Target, the chemotaxis response regulator CheY from Alteromonadaceae: MDKLRPILVVDDVEAICTFICTVLQGNGYVHVDTAHDSAEVMSRVCRIDYQLILMDIKLPKVDGLELLSILHDEIPDAKIVMCSADTSEETVNLAYEIGAVGFLEKPVTPMSLLSLMERL

Starting design, a 66-residue minibinder: QIFETITEEEAKKVIEKYKNLGAKVSEDPDKGRLALEIKNKDGTTTKVILRYVNGKLYLIIVTYPQ

Folding the sequences together gives this model.
């Protein structure tokens, strides 16, 4: 991933957003934003062309896979990676079918996150 | 900024409102998507998206600089 292009981290738990941001920023990614719900995601993506969105499947008031479907259509140039504690084959396959380019198992570690960033 | 589920009756009222304001309409019936877009007096743009996903109708309203 390009270290100068913006990244959006989407999780309703502030501590998880802070952790992911800290790992990315400690590895040279200079522009990392956060969002905690779908309305904040929409506010962010209308203002900034993100190269990557890291998005939790579990979000308040919306299924993250449904939000993935909407974003895939509205901002097709952004790469979207889903984050989830549910790593069932069914869930992972559905995420990729909708348009995700990656999948991270929660809890996210520095190794799993940075390994993903190299593969994208 | 709005992201919520609405009824079809509510959607018809939203569509009528923005059409009466002169919004440009774009439709993608294969995706169950309709968008209305209008430039505001301050130079910002408001985009209204109605989208079906899994039998739910989402209303999304965003305003952005352009």
């Amino acid at each position: 991933m390009d270290k100068l292009r913006p990244i959006l981290v989407v999780d309703d738990v502030e501590a998880i957003c802070t952790f992911i941001c800290t790992v990315l920023q400690g590895n040279g990614y200079v522009h990392v934003d956060t969002a905690h719900d779908s309305a904040e995601v929409m506010s962010r993506v209308c203002r900034i062309d993100y190269q990557l969105i890291l998005m939790d499947i579990k979000l308040p008031k919306v299924d993250g896979l449904e939000l993935l479907s909407i974003l895939h259509d509205e901002i097709p140039d952004a790469k979207i990676v889903m984050c989830s504690a549910d790593t069932s084959e069914e869930t992972v396959n559905l995420a990729y079918e909708i348009g995700a380019v990656g999948f991270l198992e929660k809890p996210v570690t520095p190794m799993s996150l940075l390994s993903l960033m190299e593969r994208l | 900024q709005i992201f919520e589920t609405i009824t079809e009756e509510e959607a018809k009222k939203v569509i009528e409102k923005y059409k009466n304001l002169g919004a440009k309409v774009s439709e993608d019936p294969d995706k169950g998507r309709l968008a209305l877009e209008i430039k505001n007096k301050d130079g910002t743009t408001t985009k209204v998206i109605l989208r079906y996903v899994n039998g739910k109708l989402y209303l999304i309203i965003v305003t952005y600089p352009q």

The site on CheY spans two helices and a loop. Target residues Ala39, Met42, Cys46, Val62, Leu67 and Ile70 form a nonpolar patch, which is bordered by the acidic Glu66, Asp73 and Glu74. The binder approaches this surface with its beta strands and their connecting loops. Both chains happen to have a valine at position 62.

All structures and binding outcomes here are computed predictions, with no measurements behind them. Each candidate carries one or more swaps in the parent sequence, meaning the best design so far, and is compared with it.

## Candidate 1: L36F

Binder Leu36, in strand 3, has no lasting contact with the target. In this model, L36F appears to leave the binder no better or worse at binding CheY. The larger phenylalanine makes no steady contact either, which probably explains the tie. The parent sequence is unchanged.

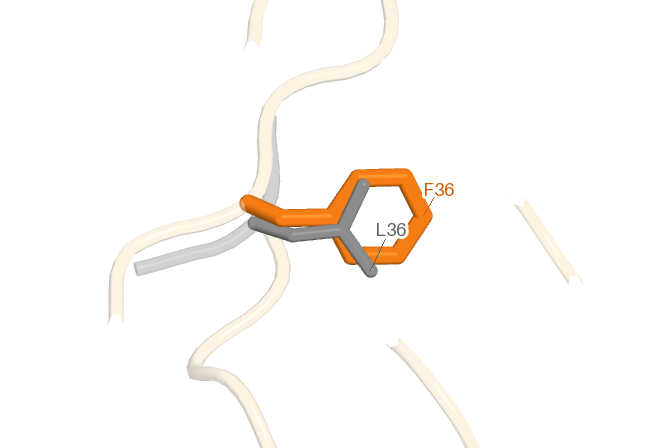
L36F, with the old side chain gray and the new one orange; target residues, blue in these close-ups, are too distant to appear here. Here and below, any dashes link polar atoms that lie close in one sampled model; the text goes by what most predictions agree on, which may be fewer bonds.

## Candidate 2: P65K

Binder Pro65 sits in the C-terminal loop and only grazes target Arg47. Against the parent sequence, the P65K candidate wins on predicted affinity.

Lys65 also just grazes Arg47, but binder Tyr64 now rests against that arginine, while binder Gln1 loses its packing against target Ser43. The lysine forms no salt bridge, so the benefit may be indirect: removing the proline ring could free the backbone to position Tyr64 better. P65K is carried forward.

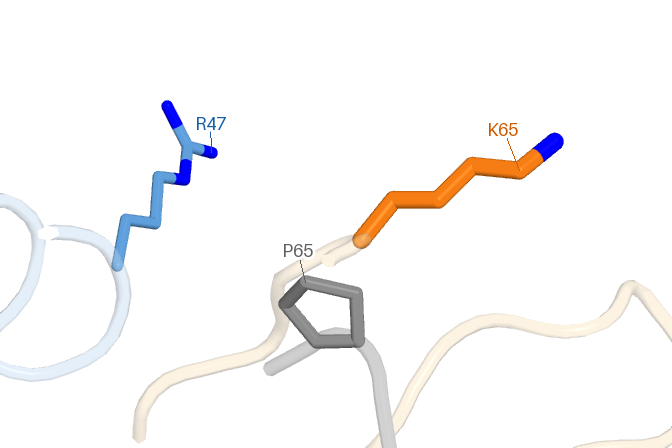
P65K beside target Arg47.

## Candidate 3: N20K

Binder Asn20 lies in helix 1 and makes no steady target contact. For the N20K candidate, we'd expect binding on par with the parent sequence's. Lys20 also stays out of the interface, suggesting that added positive charge does little without an acidic partner nearby. The swap is not kept.

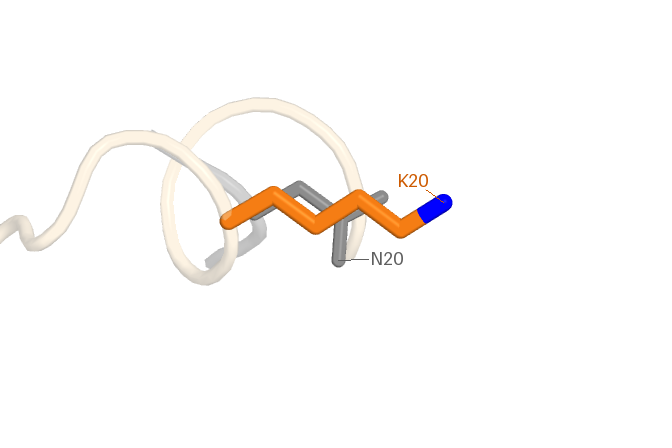
N20K, with no target residue near enough to draw.

## Candidate 4: F3E, R33L, Y58I

Binder Phe3, in strand 1, nestles among target Ser38, Ala39, Met42, Val62, Leu67 and Ile70. Binder Arg33, in strand 3, forms a salt bridge with target Glu74. Binder Tyr58, in strand 5, lies against target Val62 and Ile70 and hydrogen-bonds to Glu66.

Applied together, F3E, R33L and Y58I are predicted to be highly detrimental to binding. No reliable bound arrangement emerges. Losing two aromatic rings and a charge pair is a plausible cause, but this candidate cannot apportion the blame. The parent sequence stands.

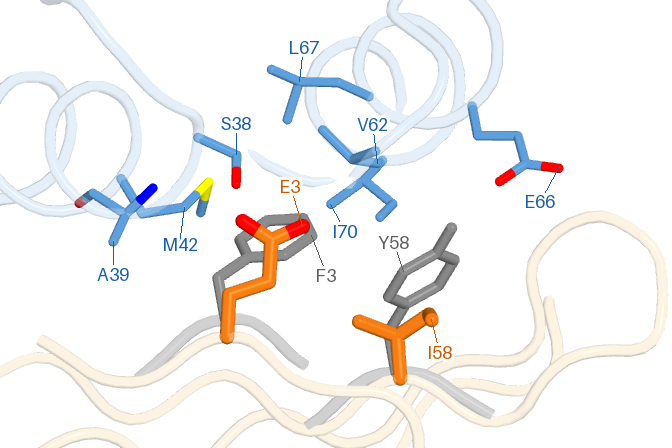
F3E and Y58I laid onto the parent's pose, with target residues including Met42, Val62, Glu66 and Ile70.

## Candidate 5: V25M, L36F, Y52R

Binder Val25, Leu36 and Tyr52 occupy strands 2, 3 and 4, and none steadily touches the target. With V25M, L36F and Y52R in place, predicted affinity improves.

The new side chains make no steady target contact either, although binder Arg51 gains packing against target Ile70. A subtle adjustment of the sheet is possible, but the contacts do not establish a cause. L36F alone was neutral in an earlier background, and no single swap can take the credit. All three join P65K in the parent sequence.

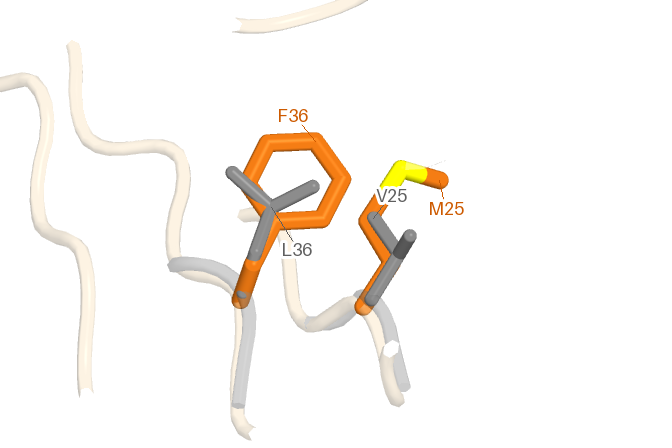
V25M and L36F, with no target residue within drawing range.

## Candidate 6: K47E, R51N, Y58N

In strand 4, binder Lys47 pairs with target Glu74, while binder Arg51 pairs with target Asp73, hydrogen-bonds to Ser69 and leans on Ile70. Binder Tyr58 contacts target Val62, Glu66 and Ile70.

The candidate carrying K47E, R51N and Y58N is predicted to bind far less tightly than the parent sequence, and its position on CheY is uncertain. Glu47 would probably repel target Glu74, and the short asparagines are unlikely to span the old distances, though these effects cannot be separated. The swaps are dropped.

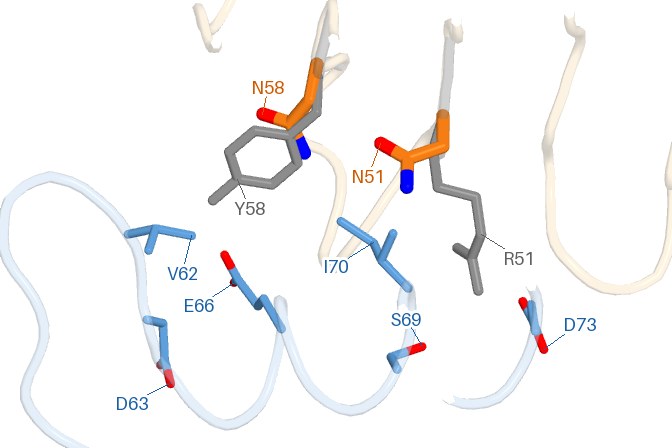
Y58N and R51N laid onto the parent's pose, near target Val62, Glu66, Ser69, Ile70 and Asp73.

## Candidate 7: F3E

In the current parent sequence, binder Phe3 touches target Ser38, Ala39, Met42, Val62 and Leu67. In this model, F3E alone appears to leave the binder far worse at binding CheY.

No dependable complex is predicted. Glutamate likely sacrifices the ring's packing while bringing a charge to a mostly nonpolar surface, where shedding water is costly. This swap could suffice to explain candidate 4, although that does not clear the other two swaps made there. Phe3 stays.

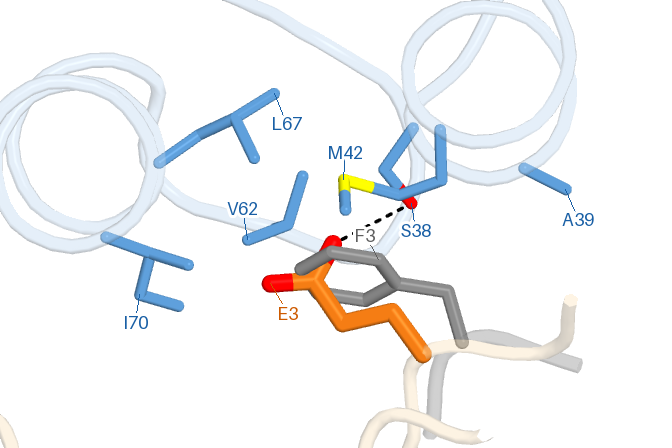
F3E among target Ser38, Ala39, Met42, Val62, Leu67 and Ile70.

## Candidate 8: K56L

Binder Lys56, in strand 5, lies along target Glu66 and forms a salt bridge with it. Against the parent sequence, the K56L candidate loses heavily on predicted affinity.

Leu56 hardly reaches Glu66. Binder Asn54 also loses its hydrogen bond and packing with that glutamate, and binder Arg51 loses its hydrogen bond to target Ser69. Added contact between binder Phe3 and target Ile70 does not compensate. The salt bridge seems to steady the neighbouring polar contacts, which an uncharged leucine cannot do in the same way. Lys56 is retained.

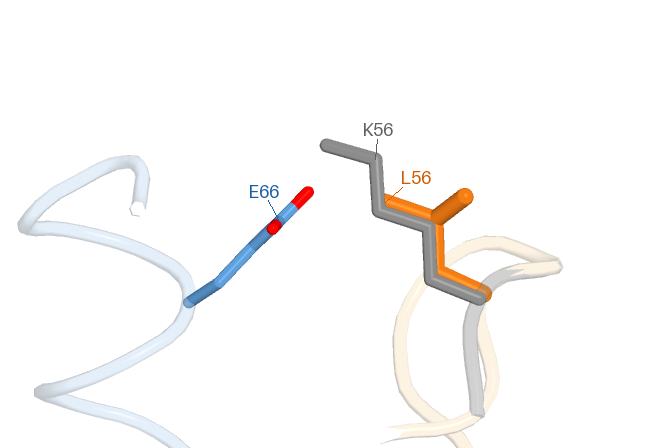
K56L beside target Glu66.

## Candidate 9: T5E

Binder Thr5, in strand 1, has no persistent target contact. For the T5E candidate, we'd expect binding about as strong as the parent sequence's. Glu5 finds no partner either. Binder Val53 and Tyr58 both lose their packing against target Ile70, so some loosening there appears tolerable. The swap is not adopted.

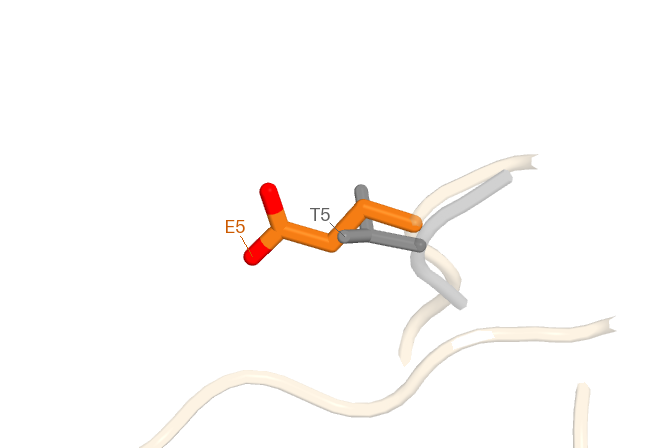
T5E, with no target residue close enough to show.

## Candidate 10: K31H, N54L, V62R

From the binder's loops, Lys31 forms a salt bridge with target Asp73, and Asn54 hydrogen-bonds to target Glu66. Binder Val62, in strand 5, sits against target Met42, Ser43 and Cys46.

Together, K31H, N54L and V62R are predicted to be severely detrimental to binding, and the binder cannot be placed with confidence. Histidine is mostly uncharged at neutral pH, leucine's side chain cannot hydrogen-bond, and arginine brings bulk and charge to a largely nonpolar spot. Any of these may contribute, and none is kept.

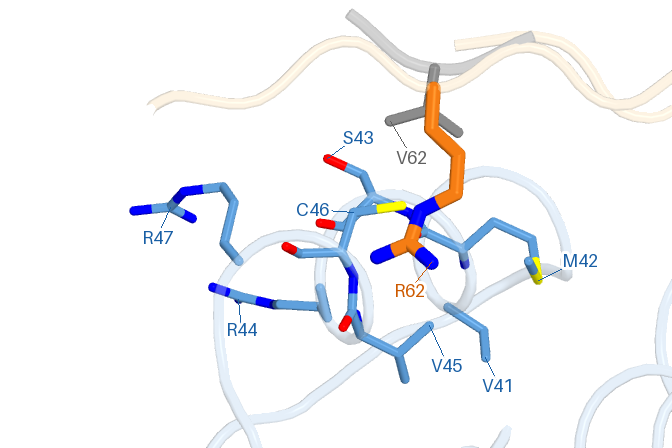
V62R laid onto the parent's pose, facing target residues Val41 through Arg47.

## Candidate 11: F3I

The ring of binder Phe3 reaches from target Ser38, Ala39 and Met42 across to target Val62 and Leu67. With F3I, predicted affinity worsens sharply.

Ile3 keeps the first group of contacts but misses Val62 and Leu67. Packing is also lost between binder Arg51 and target Ile70, and between binder Tyr64 and target Arg47. Being hydrophobic is apparently not enough here, as the shorter, branched side chain cannot bridge the patch. The parent sequence keeps Phe3.

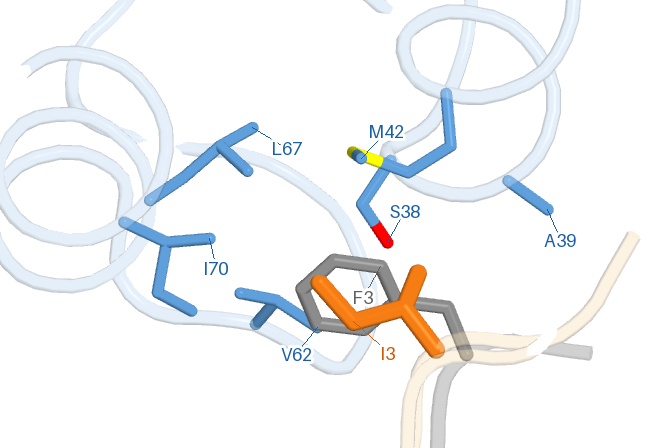
F3I with target Ser38, Ala39, Met42, Val62, Leu67 and Ile70.

## Candidate 12: K65P

Binder Lys65 only brushes target Arg47, and K65P restores the starting residue. This candidate is expected to bind much less tightly than the parent sequence.

Pro65 now brushes target Cys46, and binder Phe3 gains contact with target Ile70. These small changes do not explain so large a loss. The direction agrees with candidate 2, but binder Tyr64 keeps its contact with target Arg47 this time, so that contact cannot be the whole explanation. An unfavorable backbone constraint from proline remains possible. Lys65 stays.

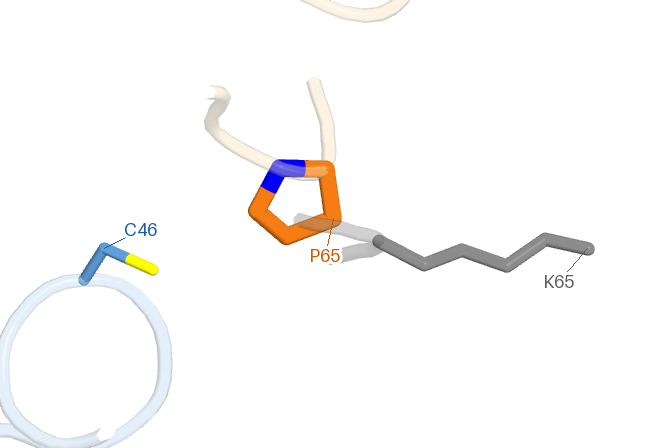
K65P beside target Cys46.

## Candidate 13: Q1K, F3H, V62T

Binder Gln1, at the N-terminus, lightly touches target Ser43. Binder Phe3 and Val62 both meet target Met42 and its surroundings. In this model, Q1K, F3H and V62T together appear to leave the binder much worse at binding CheY.

No convincing bound structure results. Histidine keeps a ring and threonine keeps valine's branched shape, but both are more polar, which may suit this patch poorly. Their effects cannot be separated from each other or from Q1K. All three swaps are discarded.

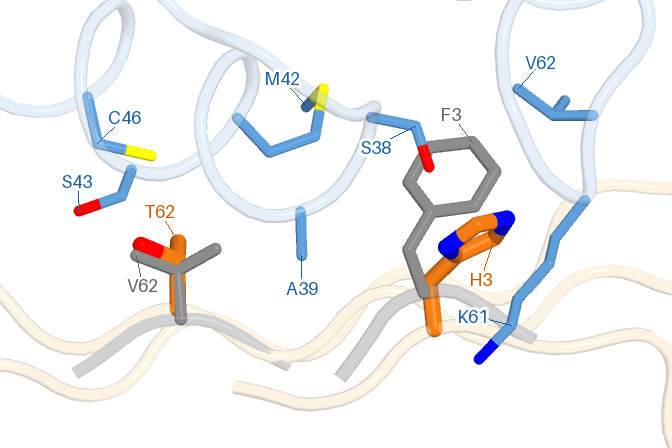
F3H and V62T laid onto the parent's pose, with target residues including Ala39, Met42, Ser43 and Cys46.

## Candidate 14: Y58I

Binder Tyr58 rests on target Val62, Glu66 and Ile70 and hydrogen-bonds to Glu66. Against the parent sequence, the Y58I candidate loses by a wide margin on computed affinity.

Ile58 holds only target Ile70, which binder Phe3 now also touches. Tyrosine probably suits this boundary between nonpolar and acidic surface because it offers both a broad ring and a hydroxyl group. Isoleucine has neither, and Tyr58 is retained.

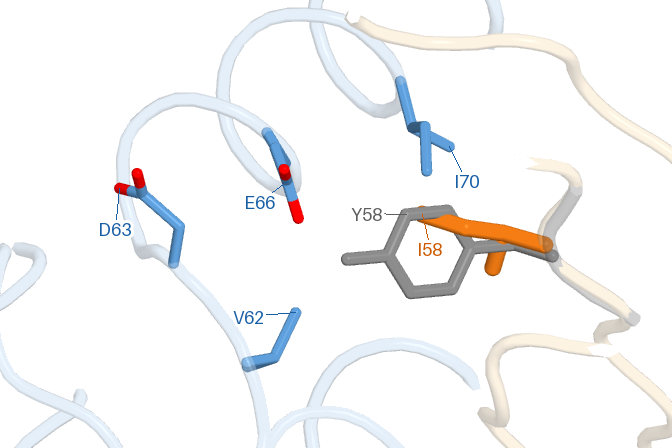
Y58I with target Val62, Asp63, Glu66 and Ile70.

## Candidate 15: V62Q

Binder Val62 fits against Met42, Ser43 and Cys46 on a target helix. For the V62Q candidate, we'd expect binding far weaker than the parent sequence's.

Gln62 still touches target Met42 and Cys46 and adds a hydrogen bond to the Met42 backbone, while binder Phe3 gains target Ile70. However, the Ser43 contact disappears, as does the packing of binder Tyr64 against target Arg47. The new hydrogen bond probably fails to repay the cost of accommodating a longer, polar side chain. The valine stays.

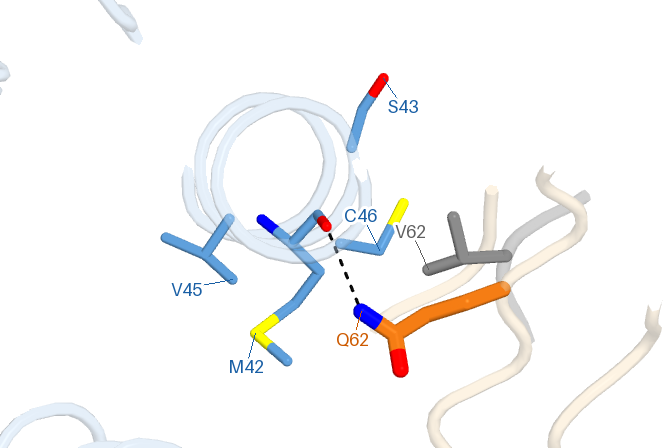
V62Q with target Met42, Ser43, Val45 and Cys46.

## Candidate 16: K47Y, V53Y, I60L

Binder Lys47 pairs with target Glu74. Binder Val53, in strand 4, touches target Glu66 and Ile70, and binder Ile60, in strand 5, touches target Met42 and Ile70.

Applied to this binder, K47Y, V53Y and I60L are predicted to be strongly detrimental to binding, leaving no trustworthy picture of the complex. Tyr47 cannot form the salt bridge, Tyr53 may crowd the target helix, and Leu60 changes the shape of a central contact. Their separate effects are unknown, and the parent sequence is unchanged.

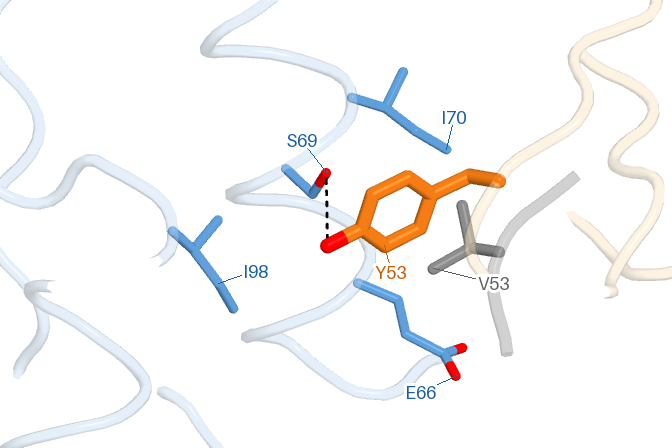
V53Y with target Glu66, Ser69, Ile70 and Ile98.

## Candidate 17: F3E, Y58V, V62F

Binder Phe3 and Val62 flank target Met42, while binder Tyr58 covers target Val62, Glu66 and Ile70. The candidate with F3E, Y58V and V62F is modelled as binding far less tightly than the parent sequence.

Its placement on CheY is unresolved. F3E was very damaging alone and could account for the result. Y58V removes a ring and a hydroxyl, and V62F may add too much bulk, but neither is tested separately. None is carried forward.

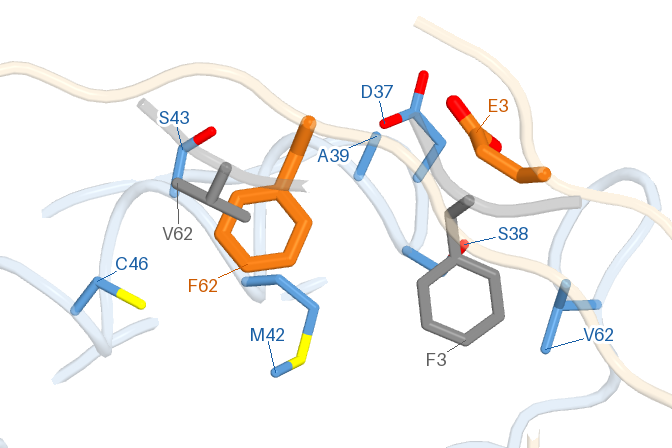
F3E and V62F with target residues including Ser38, Ala39, Met42, Cys46 and Val62.

## The resulting design

The best design overall is candidate 5: QIFETITEEEAKKVIEKYKNLGAKMSEDPDKGRLAFEIKNKDGTTTKVILRRVNGKLYLIIVTYKQ

It carries V25M, L36F, Y52R and P65K. Its interface is confidently modelled, and it is predicted to bind far better than the starting design. None of the new side chains makes a substantial target contact, so the gains are probably indirect.

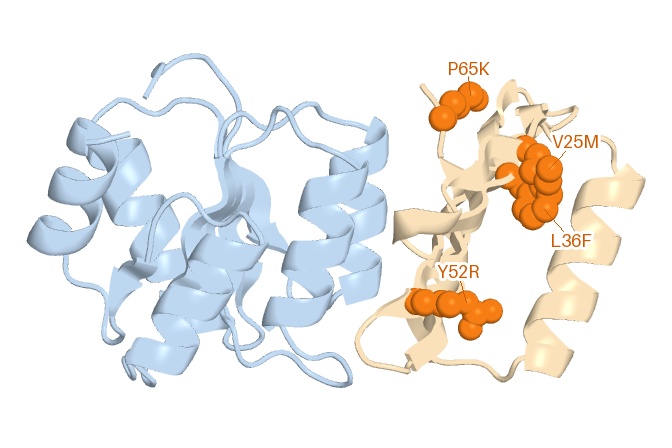
The final complex, with the target pale blue, the binder pale orange and the side chains that differ from the start as orange spheres.

## What this target wants

The predictions favor a nonpolar centre with positive and hydrogen-bonding groups along its edge. Single swaps give the clearest guidance on the binder. Position 3 favors a large nonpolar ring that spans from target Ala39 and Met42 to Val62 and Leu67. Position 58 favors tyrosine, which combines packing with a hydrogen bond to target Glu66, and position 56 favors a positive side chain paired with that same glutamate. Position 62 favors compact, nonpolar valine against target Met42 and Cys46.

Other interface positions were changed only in groups, so their individual importance is less certain. The favored design keeps binder Val53 and Ile60 on target Ile70, binder Asn54 on target Glu66, binder Lys31 and Arg51 on target Asp73, and binder Arg33 and Lys47 on target Glu74.

In the binder, the predictions argue against an acidic or smaller aliphatic residue at position 3, loss of the charge at 56, loss of the tyrosine at 58, a longer polar residue at 62, and proline at 65. They favor preserving the central contacts and seeking gains at the chain's C-terminal end and in strand positions outside the interface.